Engineer: The target is a helix-turn-helix domain-containing protein from Marinifilum: MIIIFIVTKATLGRDLGDHFIASYITLIIYLASIKVVNDSLFFKKSNTAKVPEKYSKSSLNESQKDKILDQLNQMMQNEEYFTNNMASLPNLSKKIGCVSHHVSQVINERLEKSFFEWMAELRVEKAKELLSQNENQNITIEELAERVGYNSKSSFNKAFKKHTSQTPTQFKNSL

The starting binder is a nanobody: DVQLVESGGGLVQPGGSLRLSCAASESSFRFFSMAWYRQGPGEQRELVAVIFSSGKAKYADSVKGRFTISRDNAKNMVYLLMSNLRPEDTAVYYCNRYDSDPWGQGTQVTVSS

A model of the two together, with the target as the first chain:
């Protein structure tokens, strides 16, 4: 009771004069900020006019990006392409009939990750499922790494810890 | 990070049913194992159910035969259908990626007469 009263009084003791001065200064800073933002928006508008928005929209980028993303998702879902230890951006791009630059662009823009980060994420998710199945109680970490597409236990352990904050052994023991 | 929003909690009588929903904003949602957790008063969070990207599900022994986890990858949704609810099912329920810390505030389920 008394402690709450003391804290409340300390925080609410600000006088009215300080509020008027702070409000006036805040308004001046705000008006100055609006002027700076308006000038900044003018420069920004001029820069964006170099690459007309119409050309960007009229390219096949957005419609083609959606198509490429769908092809990528089908390849990962239906073929589990990520389990291929020879998986590469050029190889995947050839399989879906696209140039590697476009495939990389779609992954970066729509998934907000690199090809390698995406493969690692998918491989780790599959490893978590495999480790959780009764059929795989005796699987070695080396066998697990190979099954999800890693060429080495070291690379697998690093990716698994990055994505789960645990080693594969720690994850298996926590089940 | 992935934004996960749980909903569908409420007050129900013993023996009742409730469906929890989880909306995810992740564009790669279909490839993640998704899970429901719960935390009762003064208890540790416990796994309730997991649904893998394959569509296979695994359940805690305490809820087997009563709860069903499902997913709709087209809508980025995970569901938990809870049937034959008991007072011991009272908890805050969390949706998250399997073996990750819960996100958001969860949804309260209270089973009492």
């Amino acid at each position: 009771m008394i402690i709450i009263f003391i804290v409340t009084k300390a925080t609410l003791g600000r006088d009215l004069g300080d509020h008027f001065i702070a409000s006036y200064i805040t308004l001046i800073i705000y008006l100055a900020s609006i002027k700076v933002v308006n000038d900044s928006l003018f420069f920004k508008k001029s820069n964006t006019a170099k690459v007309p928005e119409k050309y960007s929209k009229s390219s096949l980028n957005e419609s083609q990006k959606d198509k490429i993303l769908d092809q990528l998702n089908q390849m990962m879902q239906n073929e589990e392409y990520f389990t291929n230890n020879m998986a590469s951006l050029p190889n995947l791009s050839k399989k879906i009939g696209c140039v590697s630059h476009h495939v990389s662009q779609v992954i970066n823009e729509r998934l907000e990750k690199s090809f390698f980060e995406w493969m690692a994420e998918l491989r780790v998710e599959k490893a978590k499922e495999l480790l959780s199945q009764n059929e795989n109680q005796n699987i070695t970490i080396e066998e697990l790494a190979e099954r999800v597409g890693y060429n080495s236990k070291s690379s697998f352990n690093k990716a698994f810890k990055k994505h789960t904050s645990q080693t594969p052994t720690q994850f298996k023991n926590s089940l | 990070d992935v934004q996960l929003v749980e909903s569908g909690g409420g007050l129900v009588q013993p023996g009742g049913s409730l469906r929890l929903s989880c909306a995810a904003s992740e564009s790669s949602f279909r490839f993640f194992s998704m899970a429901w957790y719960r935390q009762g008063p003064g208890e540790q969070r416990e796994l309730v159910a997991v649904i893998f990207s394959s569509g296979k599900a695994k359940y805690a022994d305490s809820v087997k035969g009563r709860f069903t986890i499902s997913r709709d990858n087209a809508k980025n949704m995970v569901y938990l259908l809870m049937s034959n609810l008991r007072p011991e099912d009272t908890a805050v329920y969390y949706c998250n990626r399997y073996d990750s810390d819960p996100w958001g505030q969860g949804t309260q389920v209270t089973v009492s007469s």

How does it sit?

Analyst: All structures and binding changes here are computed, not measured. Numbering runs sequentially along each chain, without an antibody scheme. The binder's loops cover a mostly helical site. In CDR1, Phe31 rests against target Asn73, Met76, Gln77 and Leu122. In CDR2, Phe52 and Ser54 meet target Glu129. In CDR3, Arg97 forms a salt bridge with target Glu125, while Tyr98 and Asp99 lie against target Phe171.

Engineer: What does the mutation p.Lys56Asn do in round one?

Analyst: Predicted binding is about unchanged, so the start remains the reference, our best design so far. In CDR2, Lys56 grazes target Glu129 and Gln133. Asn56 hydrogen-bonds to Glu129, without evident benefit.

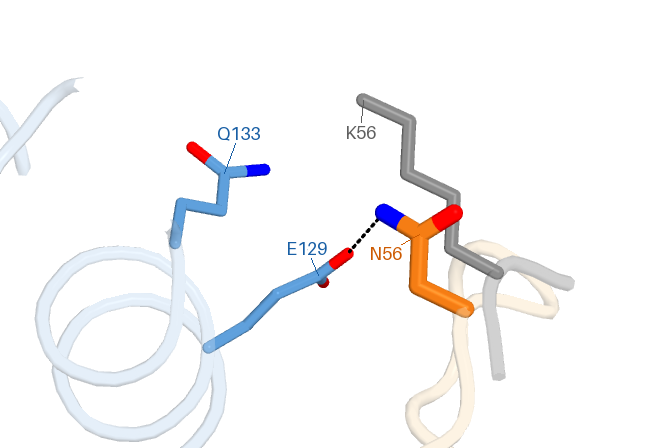
p.Lys56Asn beside target Glu129 and Gln133, with the old side chain gray, the new orange and target residues blue. These views use one predicted model apiece and draw its polar contacts as dashes; the description keeps to bonds found in a majority of the models.

Engineer: And p.Phe32Leu + p.Lys56Asn + p.Ala57Thr?

Analyst: This is a better predicted binder and becomes the reference. Leu32 keeps phenylalanine's contact with target Glu125 but not Glu121, Asn56 bonds to target Glu129, and position 57 makes no lasting contact. Asn56 alone changes little, so the others probably contribute, but neither is isolated.

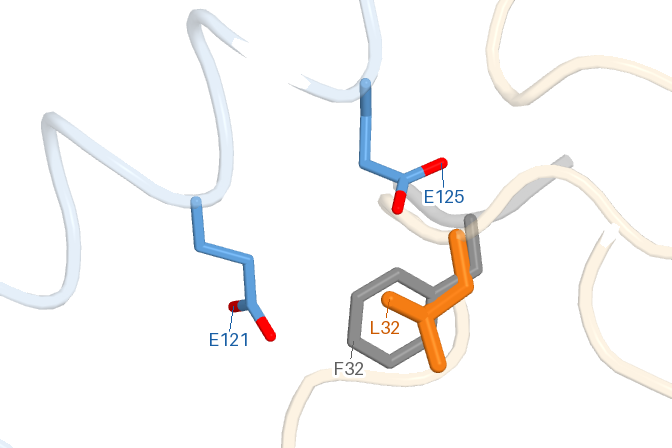
p.Phe32Leu beside target Glu121 and Glu125.

Engineer: What about p.Lys58Arg?

Analyst: It is a comparable predicted binder and is not kept. Both positive side chains only skim target Ser132, with arginine also brushing Leu175.

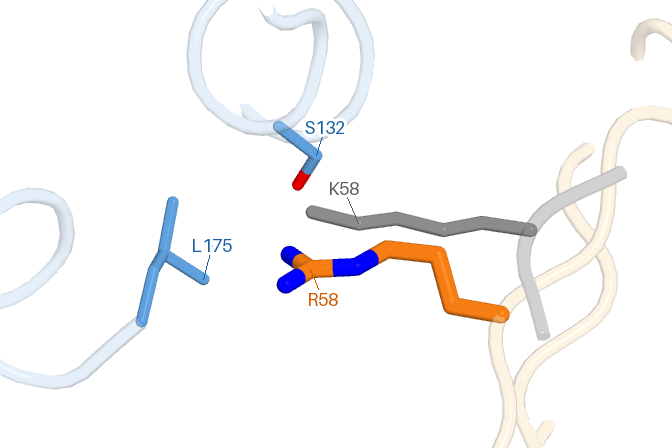
p.Lys58Arg near target Ser132 and Leu175.

Engineer: How does p.Asp99Ala fare in CDR3?

Analyst: It gives a better predicted binder, the new reference. Asp99 bonds to target Gln166 and touches Phe171; Ala99 holds Gln166 through its backbone. Binder Arg97 gains a salt bridge to target Glu125 and a hydrogen bond to His163. Shedding a negative charge may suit this glutamate-rich site.

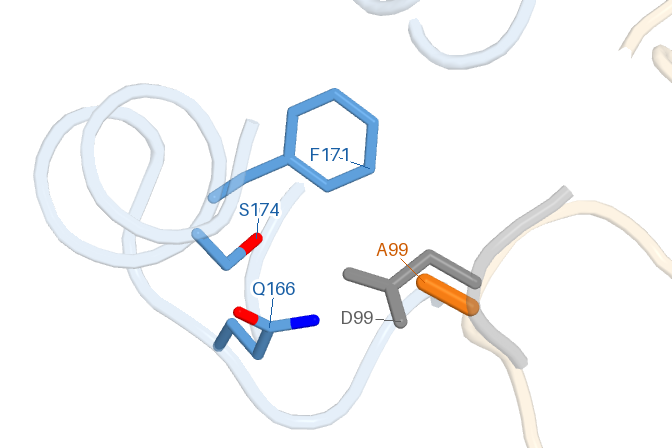
p.Asp99Ala with target Gln166, Phe171 and Ser174.

Engineer: What comes of p.Asn56Ser + p.Lys58Arg + p.Ser100Leu?

Analyst: Predicted binding stays level, and the reference stands. Leu100 settles against target His163 and Thr164, where serine makes little contact. However, binder positions 56 and 58 lose their hydrogen bonds and Arg97 its salt bridges, so gains and losses may cancel.

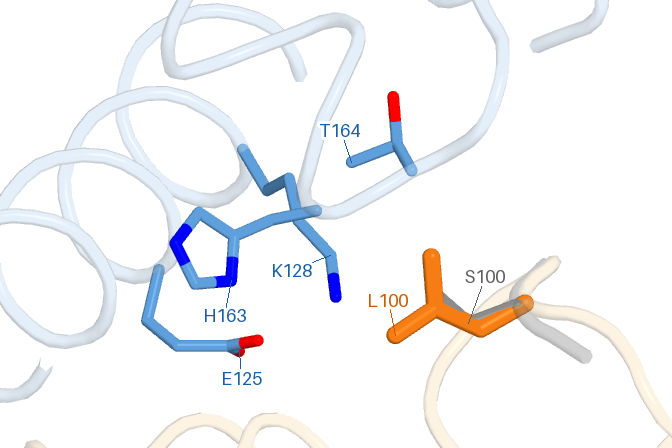
p.Ser100Leu among target Glu125, Lys128, His163 and Thr164.

Engineer: And p.Phe52His in round six?

Analyst: That makes a poorer predicted binder, so Phe52 stays. Its ring covers target Glu129 and Ser132, whereas histidine covers only Glu129. Binder Ser33 and Tyr98 also lose hydrogen bonds. The smaller, more polar ring seems to fit this surface less well.

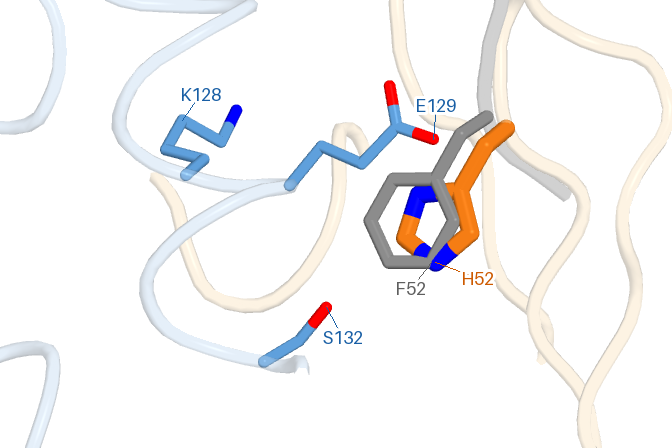
p.Phe52His against target Lys128, Glu129 and Ser132.

Engineer: What does p.Lys58Arg do on the current reference?

Analyst: It is neither a better nor a poorer predicted binder, and Lys58 remains. Either residue bonds to the backbone of target Ser132, and arginine's added packing there brings no clear advantage.

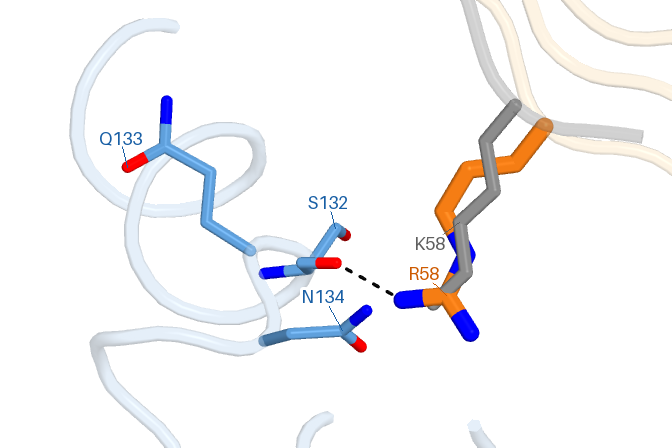
p.Lys58Arg beside target Ser132, Gln133 and Asn134.

Engineer: How about p.Leu32Phe + p.Asn56Lys + p.Ala99Asp?

Analyst: The result is a far poorer predicted binder and is dropped. Phe32 and Asp99 recover contacts with target Glu121 and Phe171, respectively, but Lys56 lacks the bond to target Glu129, and binder Arg97 loses its bridge to target Glu125. The restored packing apparently cannot compensate.

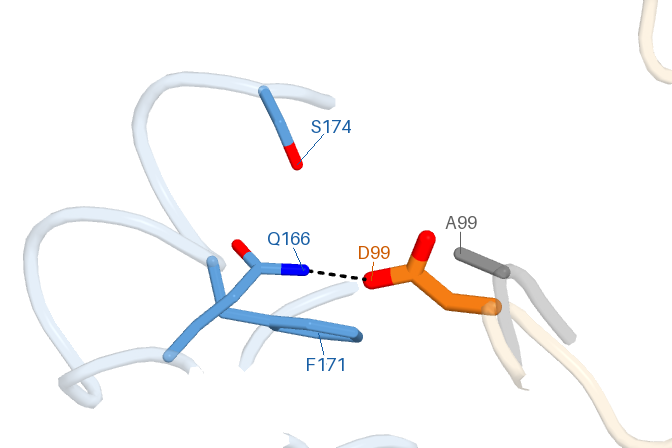
p.Ala99Asp with target Gln166, Phe171 and Ser174.

Engineer: What happens with p.Ser27Ala + p.Asn56Trp + p.Arg97Thr?

Analyst: It is a much poorer predicted binder, so the reference holds. Ala27 lacks the hydroxyl that bonds to target Arg110's backbone. Trp56 trades the bond to target Glu129 for packing against Ser132 and Gln133. Thr97 gives up arginine's salt bridges to target Glu121 and Glu125. Losing that charge pairing plausibly matters, though the three effects cannot be separated.

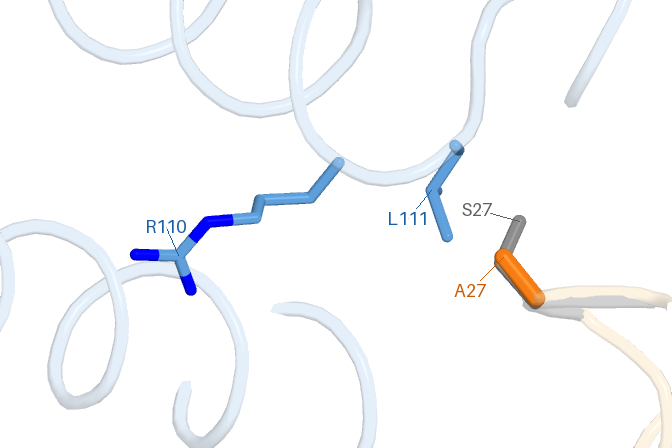
p.Ser27Ala near target Arg110 and Leu111.

Engineer: And p.Glu26Asp in CDR1?

Analyst: Predicted binding hardly moves, and Glu26 stays. Both acids pair with target Lys113 while lying near the like-charged Glu121, so shortening the side chain seems to preserve that balance.

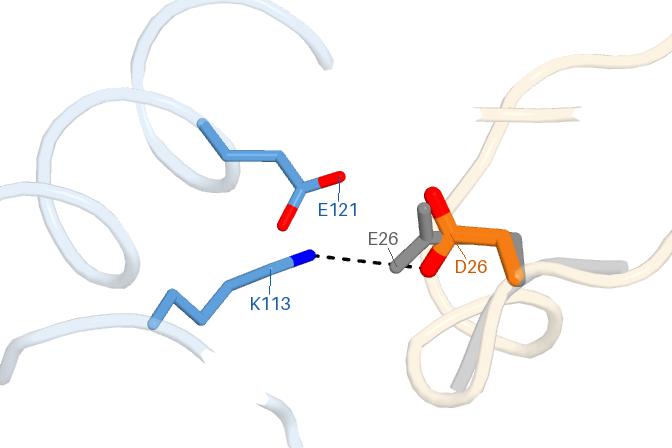
p.Glu26Asp with target Lys113 and Glu121, the old binder overlaid on the new pose.

Engineer: What does p.Ser33Asn + p.Asn56Thr + p.Tyr98Glu give?

Analyst: A far poorer predicted binder, which is set aside. It has no reliable placement, so its contacts are unknown. In the reference, Ser33 and Asn56 bond to target Glu125 and Glu129, and Tyr98 lies against target Lys128, Phe171 and Leu175. Putting an acid by that partly hydrophobic patch could hurt, as could disturbing those bonds.

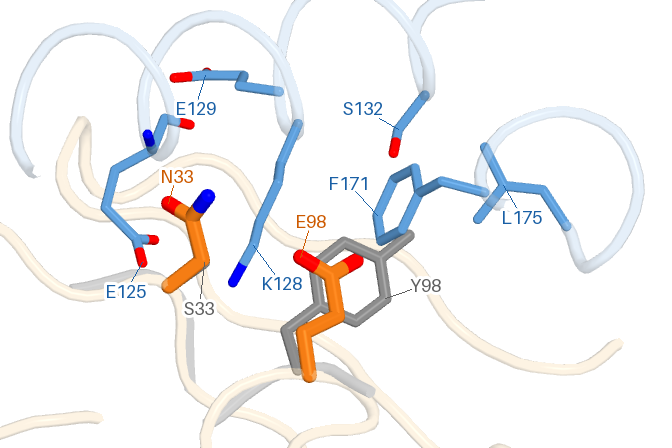
p.Tyr98Glu + p.Ser33Asn overlaid on the earlier design's pose, with target Glu125, Lys128, Glu129, Ser132, Phe171 and Leu175.

Engineer: How does p.Phe31Val do in round twelve?

Analyst: This mutation leaves a much poorer predicted binder, so Phe31 is retained. Its ring spans target Asn73, Met76, Gln77, Trp118 and Leu122, while valine reaches only Leu122. The patch appears to need size as well as hydrophobicity.

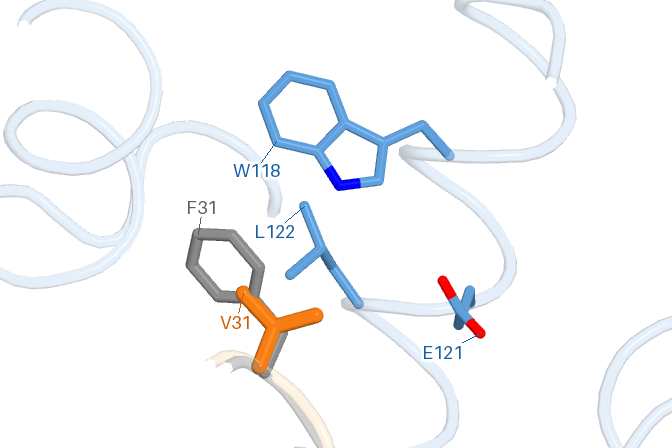
p.Phe31Val with target Trp118, Glu121 and Leu122, the old binder overlaid on the new pose.

Engineer: And p.Asn56Lys + p.Tyr98Trp + p.Ala99Asp?

Analyst: Together they make a far poorer predicted binder and are not carried forward. The reference bonds to target Glu129, Ser132 and Gln166 through these positions, but the variant's placement is too uncertain for contacts to explain the result.

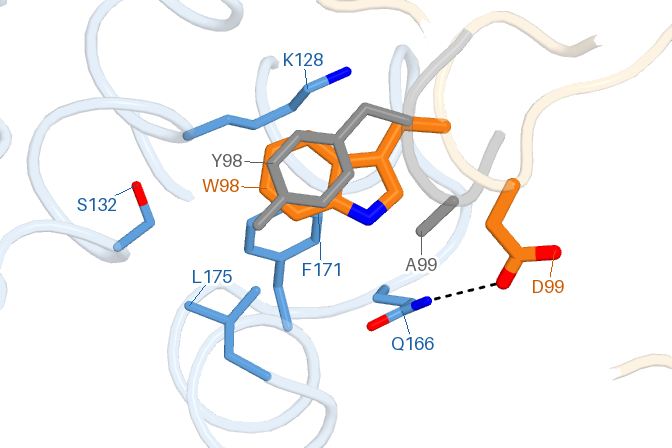
p.Tyr98Trp + p.Ala99Asp with target Lys128, Ser132, Gln166, Phe171 and Leu175.

Engineer: What about just p.Asn56Lys + p.Ala99Asp?

Analyst: The pair suffices for a far poorer predicted binder, and the reference is unchanged. Lys56 loses the bond to target Glu129. Asp99 regains target Phe171, but binder Arg97 loses its links to target Glu121 and His163. The earlier setbacks containing this pair therefore need not stem from binder Phe32 or Trp98.

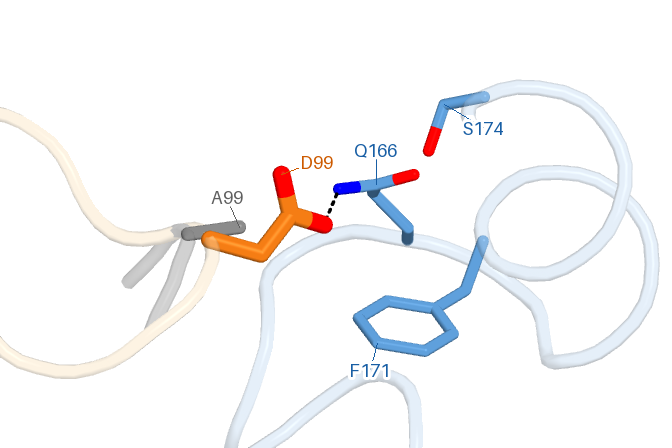
p.Ala99Asp beside target Gln166, Phe171 and Ser174.

Engineer: How does p.Tyr98Leu + p.Asp101Gly turn out?

Analyst: It is a better predicted binder and takes over as the reference. Leu98 gives up tyrosine's contacts with target Ser132 and Leu175, keeps Phe171, and bonds to target Lys128 through its own backbone. Gly101 loses aspartate's faint contact with target Ser165, while binder Ala99 swaps its bond to target Gln166 for packing against Thr164. Removing another acid or letting the loop resettle may help, but neither mutation is tested alone.

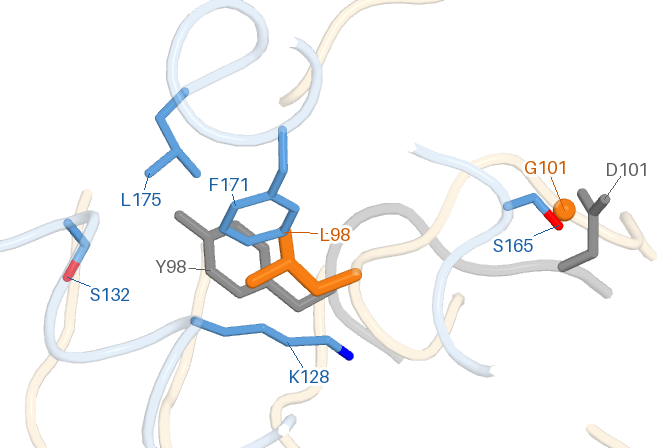
p.Tyr98Leu + p.Asp101Gly with target Lys128, Ser132, Ser165, Phe171 and Leu175.

Engineer: And p.Ser54Met in CDR2?

Analyst: Methionine yields a poorer predicted binder, so Ser54 stays. Serine hydrogen-bonds to target Glu129, whereas methionine merely brushes it. That carboxylate probably prefers a small donor here.

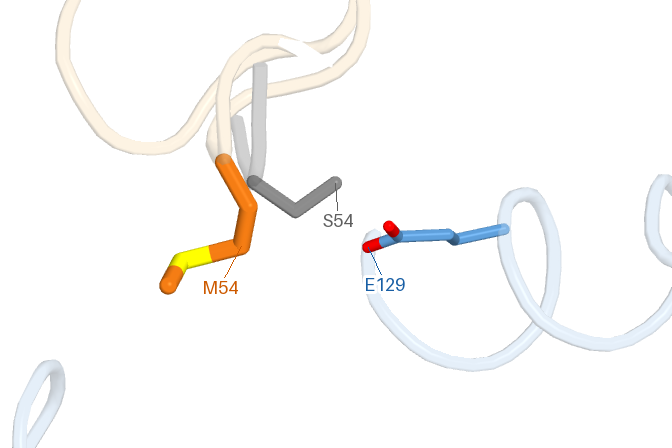
p.Ser54Met beside target Glu129.

Engineer: Which design is best overall?

Analyst: The one carrying p.Phe32Leu + p.Lys56Asn + p.Ala57Thr + p.Tyr98Leu + p.Asp99Ala + p.Asp101Gly. It is a far better predicted binder than the start, with a confidently modelled interface.

Its sequence is: DVQLVESGGGLVQPGGSLRLSCAASESSFRFLSMAWYRQGPGEQRELVAVIFSSGNTKYADSVKGRFTISRDNAKNMVYLLMSNLRPEDTAVYYCNRLASGPWGQGTQVTVSS

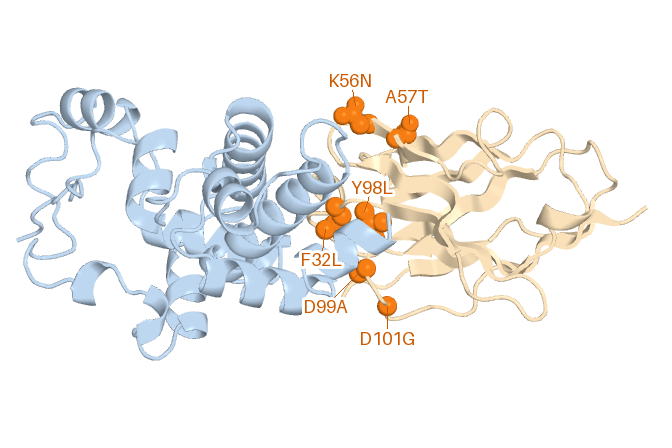
The whole final complex, with the target pale blue, the binder pale orange and side chains that differ from the start as orange spheres.

Engineer: What does this target want from a binder?

Analyst: The predictions favor large hydrophobic rings at two binder positions: Phe31 on the patch around target Met76 and Leu122, and Phe52 over target Glu129 and Ser132. Around them they favor small hydrogen-bond donors, with Ser27 at target Arg110's backbone, Ser33 at target Glu125, and Ser54 and Asn56 at target Glu129.

In CDR3 they favor keeping Arg97, although its salt bridges are absent from the final model, followed by a hydrophobic residue against target Phe171 and alanine at binder position 99. Binder Leu32, Thr57, Leu98 and Gly101 are supported only in combinations. Position 26 accepts either acid, and 58 either lysine or arginine. The predictions argue against shrinking binder Phe31, putting histidine at 52, replacing Ser54's hydroxyl with a bulky nonpolar group, or returning aspartate to 99.